Engineer: Which surface does the binder cover on this target, a sigma factor-like helix-turn-helix DNA-binding protein from an unclassified Mycoplasma? The binder is an antibody Fv.

Target: MKKNPLNEREKWLVYYDRYEHFLTQAQKQTFHLYYLEDLTLQEVADVLATTRQAVSDTLKKARQKLSSVAAKLRG

Starting Fv: VH: EVQLQQSGAELVRPGASVKLSCTTSGFTSTVIYIHWVKQRPEQGLEWIGRLWLNGSVTKYDPKFQGKATITVDTSSNTAYLHLSSLTSEDTAVYYCDGYEIQYGMDYWGPGTSVTVSS VL: DIVMTQSPSSLTVTTGEKVTMTCKSSQSLLYELDGENGLTWYQQKPGQSPKLLIYWASTRYSGVPDRFTGSGSGTDFTLSISGVQAEDLAVYYCQNYYGPVHTFGAGTKLELK

In silico complex, binder last:
């Protein structure tokens, strides 16, 4: 099947669709707001009553988990 | 191959409601956004909202809150756009646009013409 | 909501010329965590549905000729067509893909002499 290049956000959405069940509920909620709802970091922070940095940290941890799971299951 | 089929033209009276359909076929993945886009005669494009096909996540332009409702029937791979309380401002062509992100594929339906006349 | 301003509203050129059109957003479209701009270009030929041309500011969709180039970041974006051809007669729209509301610009109409 022909495949167009995916950008970074689309790559994470594909991994999330496959492996979201390995994420904590907080990670899923944060990921959902940022990547599926297309909110900015500050908007997610406002919704979750937290800081922009905390949102960024949670997203980075979620992405690291998704990448780790993806690498293991390919392997 | 992948196709988006849209329901036929609608001629309706002011105050009525209409439900437009967009049926996807040929996609092999559930990672699909369906967008609805309005284009009034001789005018530009207006984004109404989107739906994640395999989920209940929808987003709307605030201008269409209360006017438009986007739903999906996953068993038939059909997205719907419900427009309520129709006025002459709702006379337009309504497109569905399917973006499947696993393969980076974008497909537009042919559009559905809605004419609201008194 | 993010306002998308396209200019010019129309262009008239001869085949073979280079065309440049702009799209300006009222706020940055850069997703800083991902390093990508949420900006998409569409082509709509007369009587047809729109077609995806460029996504994420600079990535050409499959099958789009390399004479089409998207560039820019933040608030200022450009679509260029090197060596315009007759089949490029269309209206070109930018769309923000940043935040919850994905507004379109008003379009730039490309006409040929």
């Amino acid at each position: 099947m022909k495949k167009n290049p995916l950008n970074e956000r689309e790559k994470w959405l594909v991994y999330y669709d496959r492996y979201e069940h390995f994420l904590t509920q907080a990670q899923k909620q944060t990921f959902h707001l940022y990547y599926l709802e297309d909110l900015t970091l500050q908007e997610v922070a406002d919704v979750l009553a937290t800081t922009r940095q905390a949102v960024s940290d949670t997203l980075k941890k979620a992405r690291q988990k998704l990448s780790s799971v993806a690498a293991k299951l390919r392997g | 191959e992948v196709q988006l089929q849209q329901s036929g033209a609608e001629l309706v009276r002011p105050g009525a409601s209409v439900k437009l359909s967009c049926t996807t076929s040929g996609f092999t993945s559930t990672v699909i956004y369906i967008h609805w886009v309005k284009q009034r005669p001789e005018q530009g494009l207006e984004w109404i909202g989107r739906l994640w096909l395999n989920g209940s996540v929808t987003k709307y332009d605030p201008k269409f809150q209360g006017k438009a409702t986007i739903t999906v029937d996953t068993s038939s791979n059909t997205a719907y756009l419900h427009l309520s309380s129709l006025t002459s401002e709702d006379t337009a062509v309504y497109y569905c646009d399917g973006y499947e992100i696993q393969y980076g594929m974008d497909y537009w339906g042919p559009g559905t013409s809605v004419t609201v006349s008194s | 909501d993010i306002v998308m301003t396209q200019s010019p509203s129309s262009l008239t050129v001869t085949t073979g010329e280079k065309v440049t059109m702009t799209c300006k957003s009222s706020q940055s479209l850069l997703y800083e965590l991902d390093g990508e701009n949420g900006l998409t270009w569409y082509q709509q030929k007369p009587g047809q549905s729109p077609k995806l041309l460029i996504y994420w500011a600079s990535t050409r969709y499959s099958g789009v000729p390399d004479r089409f180039t998207g560039s820019g970041s933040g608030t200022d974006f450009t679509l260029s067509i090197s060596g315009v051809q007759a089949e490029d007669l269309a209206v070109y729209y930018c769309q923000n893909y940043y935040g919850p509301v994905h507004t379109f610009g008003a379009g730039t109409k490309l006409e040929l002499k």

Analyst: A mostly helical face with adjoining loops, mixing charged and hydrophobic side chains. All structures and outcomes here are predicted rather than measured. Numbering is sequential along each chain; binder residues carry VH or VL, and the rest are the target's. The template is the best design so far, initially the starting Fv.

Engineer: What happens with VH T30->R and VL E32->W?

Analyst: The calculation disfavors them. Both enlarge side chains, in CDR-H1 and CDR-L1, but neither design has a reliable placement on the target, so contacts cannot explain the result.

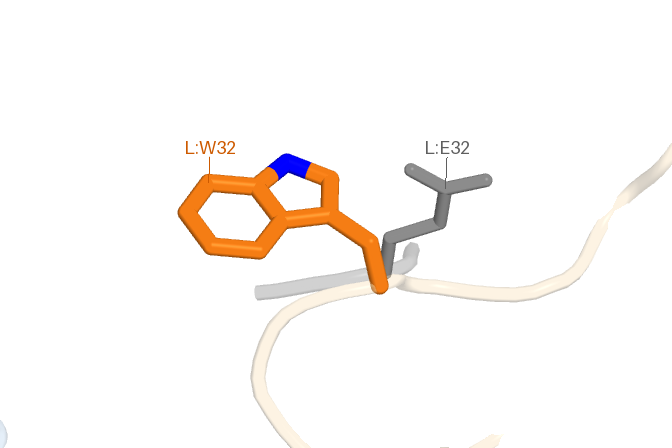
VL E32->W, with no target residue near enough to draw; close-ups show old side chains gray, new ones orange and target residues blue. Only one of the repeated predictions is pictured each time, with dashes for its possible hydrogen bonds; the text goes by what most predictions agree on, which may be fewer bonds.

Engineer: And VH T58->I with VL E32->D and VL H102->W?

Analyst: This mutant is predicted to be helpful and becomes the template. A defined pose emerges, with VL D32 forming a salt bridge to R52. VL W102 in CDR-L3 grazes D38, while VH I58 in CDR-H2 has no consistent contact. The charge pairing may contribute, but the three share the credit.

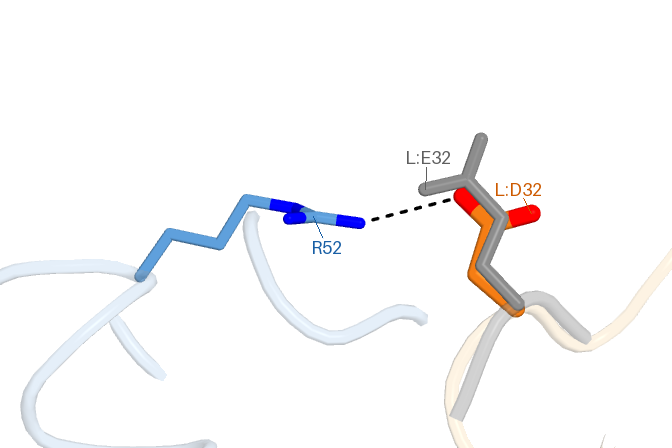
VL E32->D beside target R52.

Engineer: How about VH Y33->F and VL S62->N?

Analyst: They are predicted to be harmful, leaving the pose uncertain. VH Y33 hydrogen-bonds to D38 in the template, and phenylalanine lacks its hydroxyl. VL S62 in CDR-L2 bonds to N4 through its backbone, which asparagine could also do. Either mutation might be responsible.

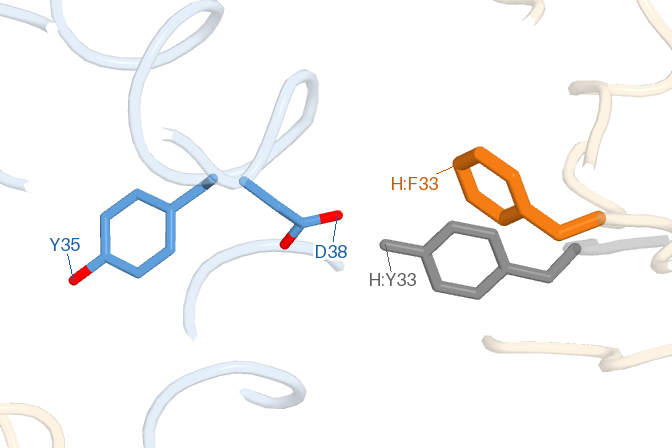
VH Y33->F near target Y35 and D38, overlaid on the template's pose.

Engineer: What about VL E36->R and VL G99->H?

Analyst: The calculation strongly disfavors them, and no reliable pose remains. VL E36 in CDR-L1 rests against N7 and E8 and hydrogen-bonds to the E8 backbone; arginine cannot accept such a bond. VL G99 in CDR-L3 only brushes D38, but a ring may crowd that spot.

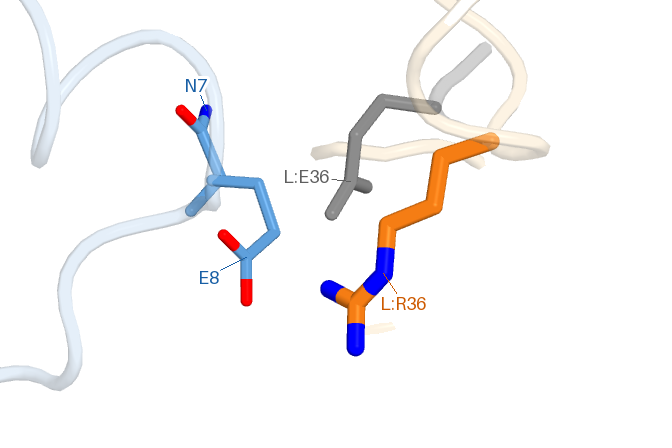
VL E36->R beside target N7 and E8.

Engineer: Suppose we combine VH Y99->F, VL L33->W and VL D34->N?

Analyst: That is predicted to be very harmful, with no clear placement. VH Y99 in CDR-H3 loses the hydroxyl that bonds to E10. In CDR-L1, tryptophan may be too bulky for VL L33's seat among Y34, L41, L59, K60 and R63. VL D34 forms salt bridges to R9 and R63 and hydrogen bonds to Y34 and Y35, and asparagine removes its charge.

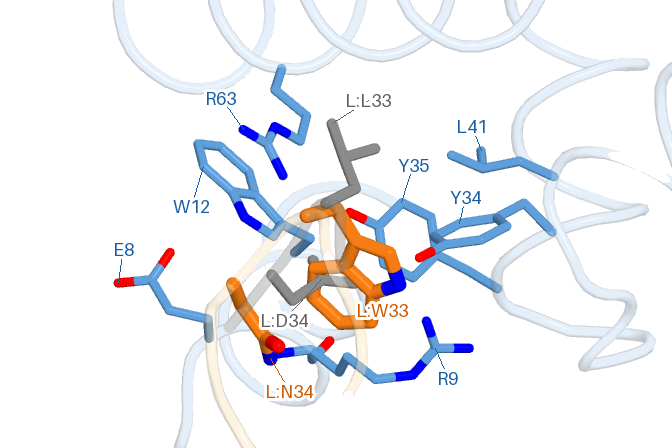
VL L33->W and VL D34->N near target R9, Y34, Y35, L41 and R63, overlaid on the template's pose.

Engineer: And VL L33->D with VL D34->V?

Analyst: Also strongly disfavored by the calculation, again without a dependable pose. A carboxylate enters the leucine's largely hydrophobic site, while valine offers nothing polar to the arginines and tyrosines. Moving the charge one position along apparently cannot substitute.

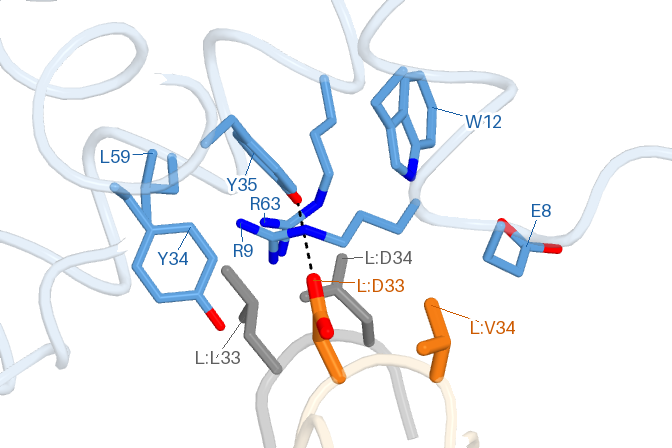
VL L33->D and VL D34->V near target R9, Y34, Y35, L59 and R63.

Engineer: What does VH I101->V with VL D34->N do?

Analyst: It is predicted to be very harmful, and the pose becomes uncertain. Valine trims a methyl from VH I101, which lies against E10 and L13 from CDR-H3. Every mutant that neutralizes VL D34 fares badly, suggesting its charge matters, though it never changes alone.

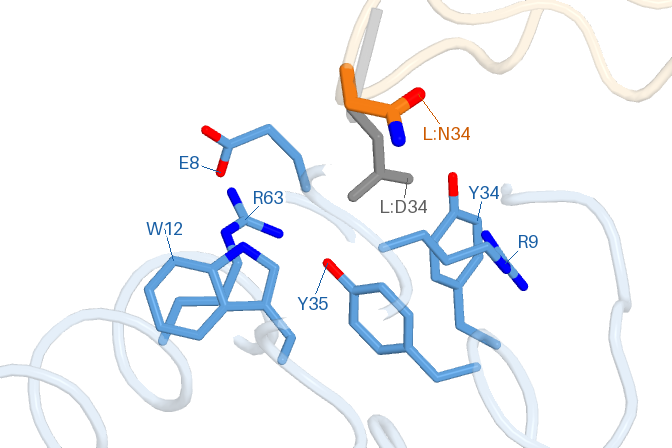
VL D34->N near target R9, Y34, Y35 and R63.

Engineer: How do VH R50->M, VH V57->A and VL G99->R fare?

Analyst: The calculation disfavors them and finds no convincing placement. In CDR-H2, VH R50 gives up its salt bridge to D38, and alanine shrinks the side chain with which VH V57 meets L36 and E37. Both replacements of VL G99 add bulk, so crowding is possible, but unproven.

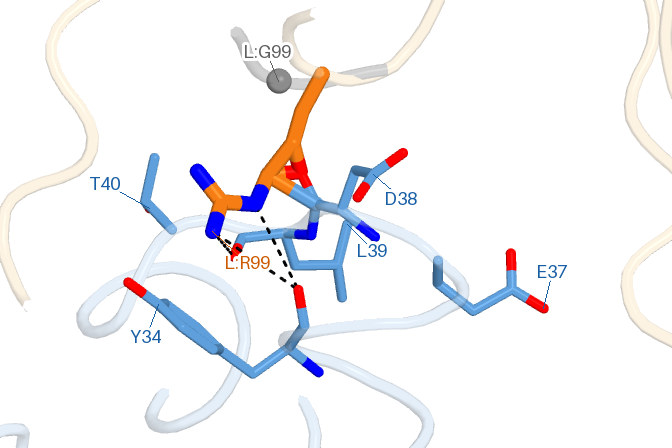
VL G99->R near target Y34, E37, D38, L39 and T40.

Engineer: What about VH I34->L and VL Y97->T?

Analyst: They are predicted to be helpful, and the template takes both. Neither position, in CDR-H1 and CDR-L3 respectively, holds a steady target contact before or after. The contacts leave the gain unexplained; an indirect effect on loop shape is conceivable.

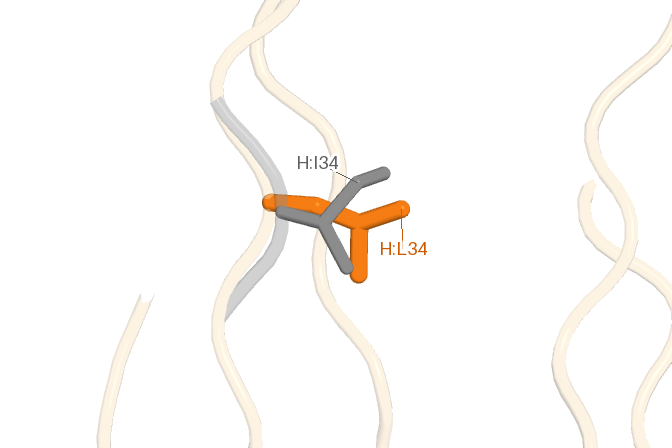
VH I34->L, with no target residue near enough to draw.

Engineer: And VH V31->F, VH Y99->H and VL Y31->D?

Analyst: This mutant is disfavored by the calculation, and its pose shifts. VH F31 meets V14 and R18, whereas valine rests on D17. VH H99 retains a hydrogen bond to E10 but leans on L6. VL D31 bonds to Y34, without tyrosine's packing against R9 and Y34. Despite new contacts elsewhere, VH W52 loses its bond to the L36 backbone and VH Y33 its bond to D38, so the shift may cost more than it gains.

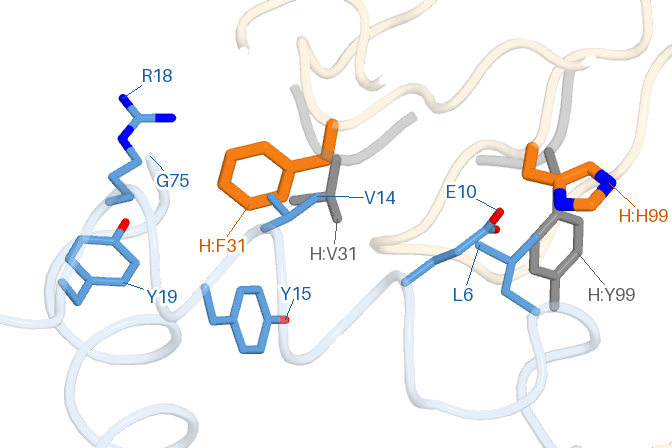
VH V31->F and VH Y99->H near target L6, E10, V14 and R18, with the template overlaid on the mutant's pose.

Engineer: What comes of VH Y33->R and VL S62->E?

Analyst: The calculation strongly favors them, making this the template. VH R33 loses tyrosine's bond to D38 with no steady replacement, so that bond is dispensable. VL E62 keeps the backbone bond to N4, and VH I101 gains contact with L13. These contacts hardly explain so large a gain. Longer-range attraction might, with arginine near D38 and glutamate near K2 and K3.

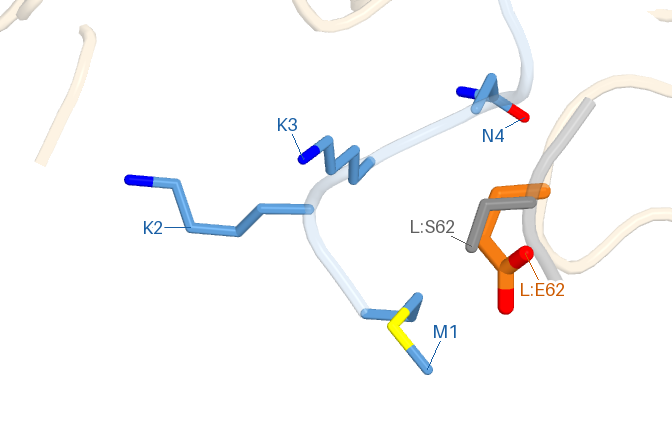
VL S62->E beside target M1, K2, K3 and N4.

Engineer: How about VH K59->Q and VL W56->L?

Analyst: They are predicted to be harmless but no better, so the template stays. VH Q59 in CDR-H2 exchanges a salt bridge with E37 for a bond to its backbone. VL L56 in CDR-L2 touches N7 as tryptophan does, and VH R33 gains a salt bridge to D38. Gains and losses may cancel.

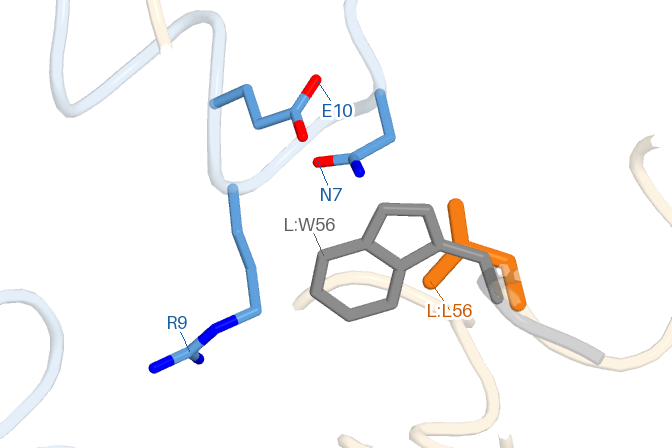
VL W56->L near target N7, R9 and E10.

Engineer: And VH T30->K, VH W52->M and VH M105->E?

Analyst: The set is predicted to be very harmful. VH K30 merely grazes D17, where threonine makes a hydrogen bond. VH M52 loses tryptophan's packing against L13 and L36 and its bond to the L36 backbone; methionine has neither the broad ring nor its NH. VH E105, like the methionine it replaces, only skims the target's N-terminus, where VH Y103 loses its hold on K3 and N4. The tryptophan is a plausible main cause, but is not isolated.

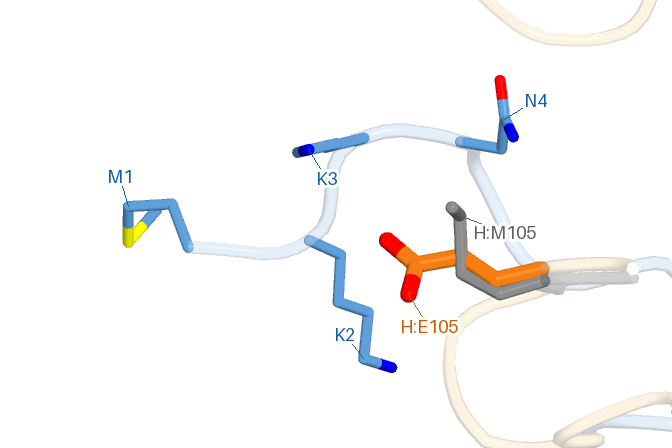
VH M105->E beside target M1, K2, K3 and N4.

Engineer: What about VH R50->F and VH G104->S?

Analyst: The calculation favors them, and both join the template. VH F50 only brushes L36 and D38, surrendering arginine's salt bridge to D38 and bonds to the L36 and E37 backbone. However, VH R33 now pairs with D38, and VH S104 in CDR-H3 bonds to E10 where glycine bonds to N4. VL R60 picks up N4 and VL P100 meets E43, while VH Y103 and VL Y61 release the N-terminus. One arginine may suffice for D38, and serine's hydroxyl suits E10.

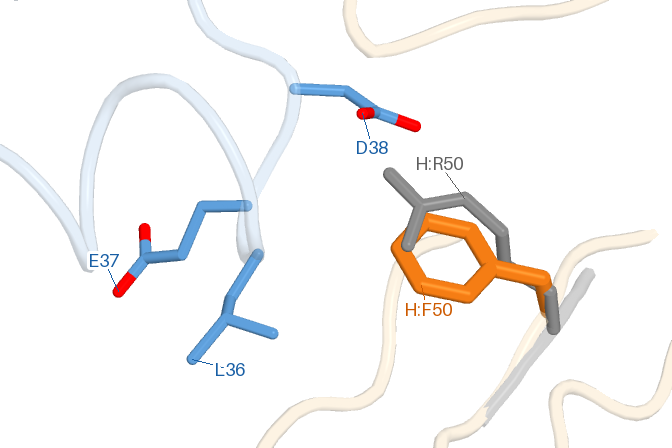
VH R50->F near target L36, E37 and D38.

Engineer: Then VL R60->T with VL P100->H?

Analyst: This is predicted to be harmless, without any advantage, and is not carried forward. VL T60 in CDR-L2 preserves the bond to N4, presumably because it uses the backbone. VL H100 in CDR-L3 keeps L39 and trades E43 for packing and a backbone bond with D38. VH Q102 also gains a bond to R18, to no net benefit.

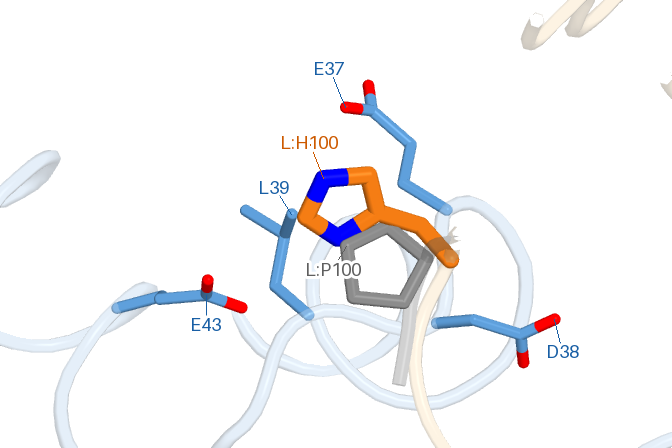
VL P100->H near target E37, D38, L39 and E43.

Engineer: How do VH Y103->W and VH S104->D compare?

Analyst: They are predicted to be harmful. VH D104 replaces a hydrogen bond to E10 with a nearby negative charge, so repulsion is a likely cause. VH W103 just reaches K3, where tyrosine has no steady contact, and VL L33 gains L41, apparently too little to compensate.

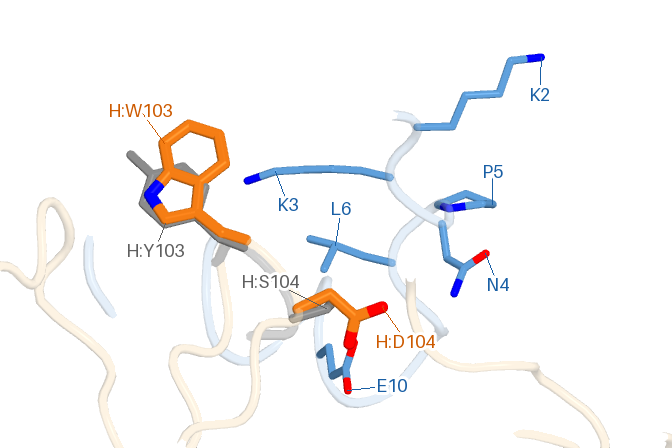
VH S104->D and VH Y103->W near target K3, N4, L6 and E10.

Engineer: And VH I101->H with VH Q102->L?

Analyst: The calculation disfavors the pair. VH H101 still meets L13 and now hydrogen-bonds to E10, while VH L102 settles against V14, which glutamine only grazes. VL E36 gains a bond to the R9 backbone, but VL W56 loses its bond to E10. Histidine may disturb the arrangement around E10, though the contacts give no clear explanation.

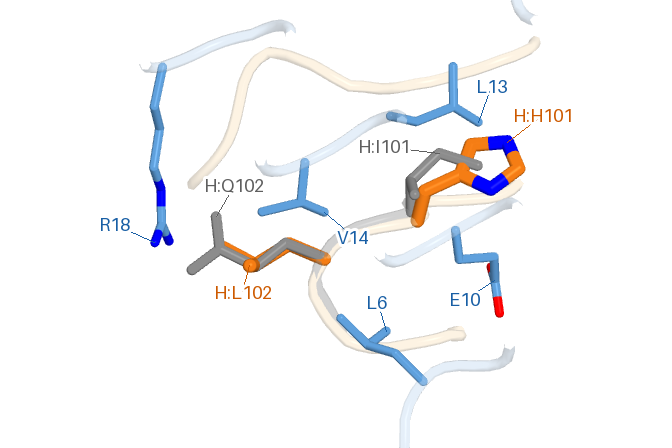
VH I101->H and VH Q102->L near target E10, L13, V14 and R18.

Engineer: What about VL L33->A and VL T59->L?

Analyst: They are predicted to be very harmful. VL A33 touches Y34 and L41 but loses L59, K60 and R63, and neighboring VL D34 loses its salt bridge to R63. VL L59 in CDR-L2 moves from N4 to P5 and N7, and VL R60 releases N4, although other N-terminal contacts form. Leucine may both fill its site and position the aspartate, but the second mutation clouds that inference.

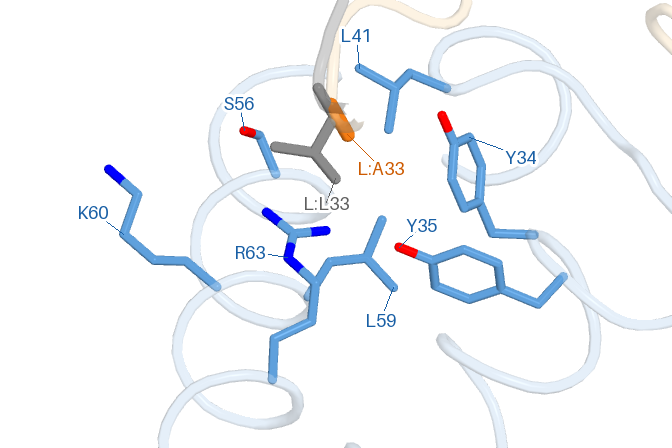
VL L33->A near target Y34, L41, L59, K60 and R63.

Engineer: Which design is best overall?

Analyst: The current template, strongly favored over the start and with a confidently predicted interface. It carries VH Y33->R, I34->L, R50->F, T58->I and G104->S, plus VL E32->D, S62->E, Y97->T and H102->W.

Final Fv: VH: EVQLQQSGAELVRPGASVKLSCTTSGFTSTVIRLHWVKQRPEQGLEWIGFLWLNGSVIKYDPKFQGKATITVDTSSNTAYLHLSSLTSEDTAVYYCDGYEIQYSMDYWGPGTSVTVSS VL: DIVMTQSPSSLTVTTGEKVTMTCKSSQSLLYDLDGENGLTWYQQKPGQSPKLLIYWASTRYEGVPDRFTGSGSGTDFTLSISGVQAEDLAVYYCQNTYGPVWTFGAGTKLELK

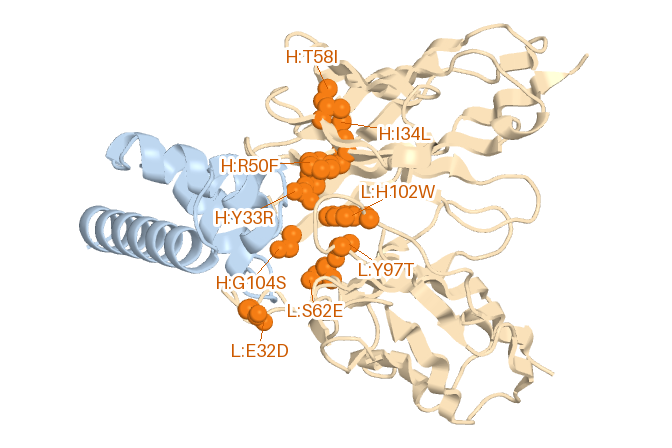
The final complex, with the target pale blue, the binder pale orange and side chains differing from the start as orange spheres.

Engineer: So what does this target want from a binder?

Analyst: Judging from mutations made in groups, the predictions favor a medium hydrophobic side chain at VL L33 against Y34 and L59, beside a carboxylate at VL D34 for R9 and R63. VL E36 supplies an acceptor for the E8 backbone. They favor VH W52's ring against L13 and L36, VH I101's aliphatic contact with L13, and hydroxyls at VH Y99 and VH S104 for E10 and at VH T30 for D17. Basic VH R33 and VH K59 complement D38 and E37, though the lysine appears replaceable.

They disfavor neutralizing VL D34, making VL L33 tiny, bulky or charged, enlarging VL G99, replacing VH W52 with methionine, and placing an acid beside E10.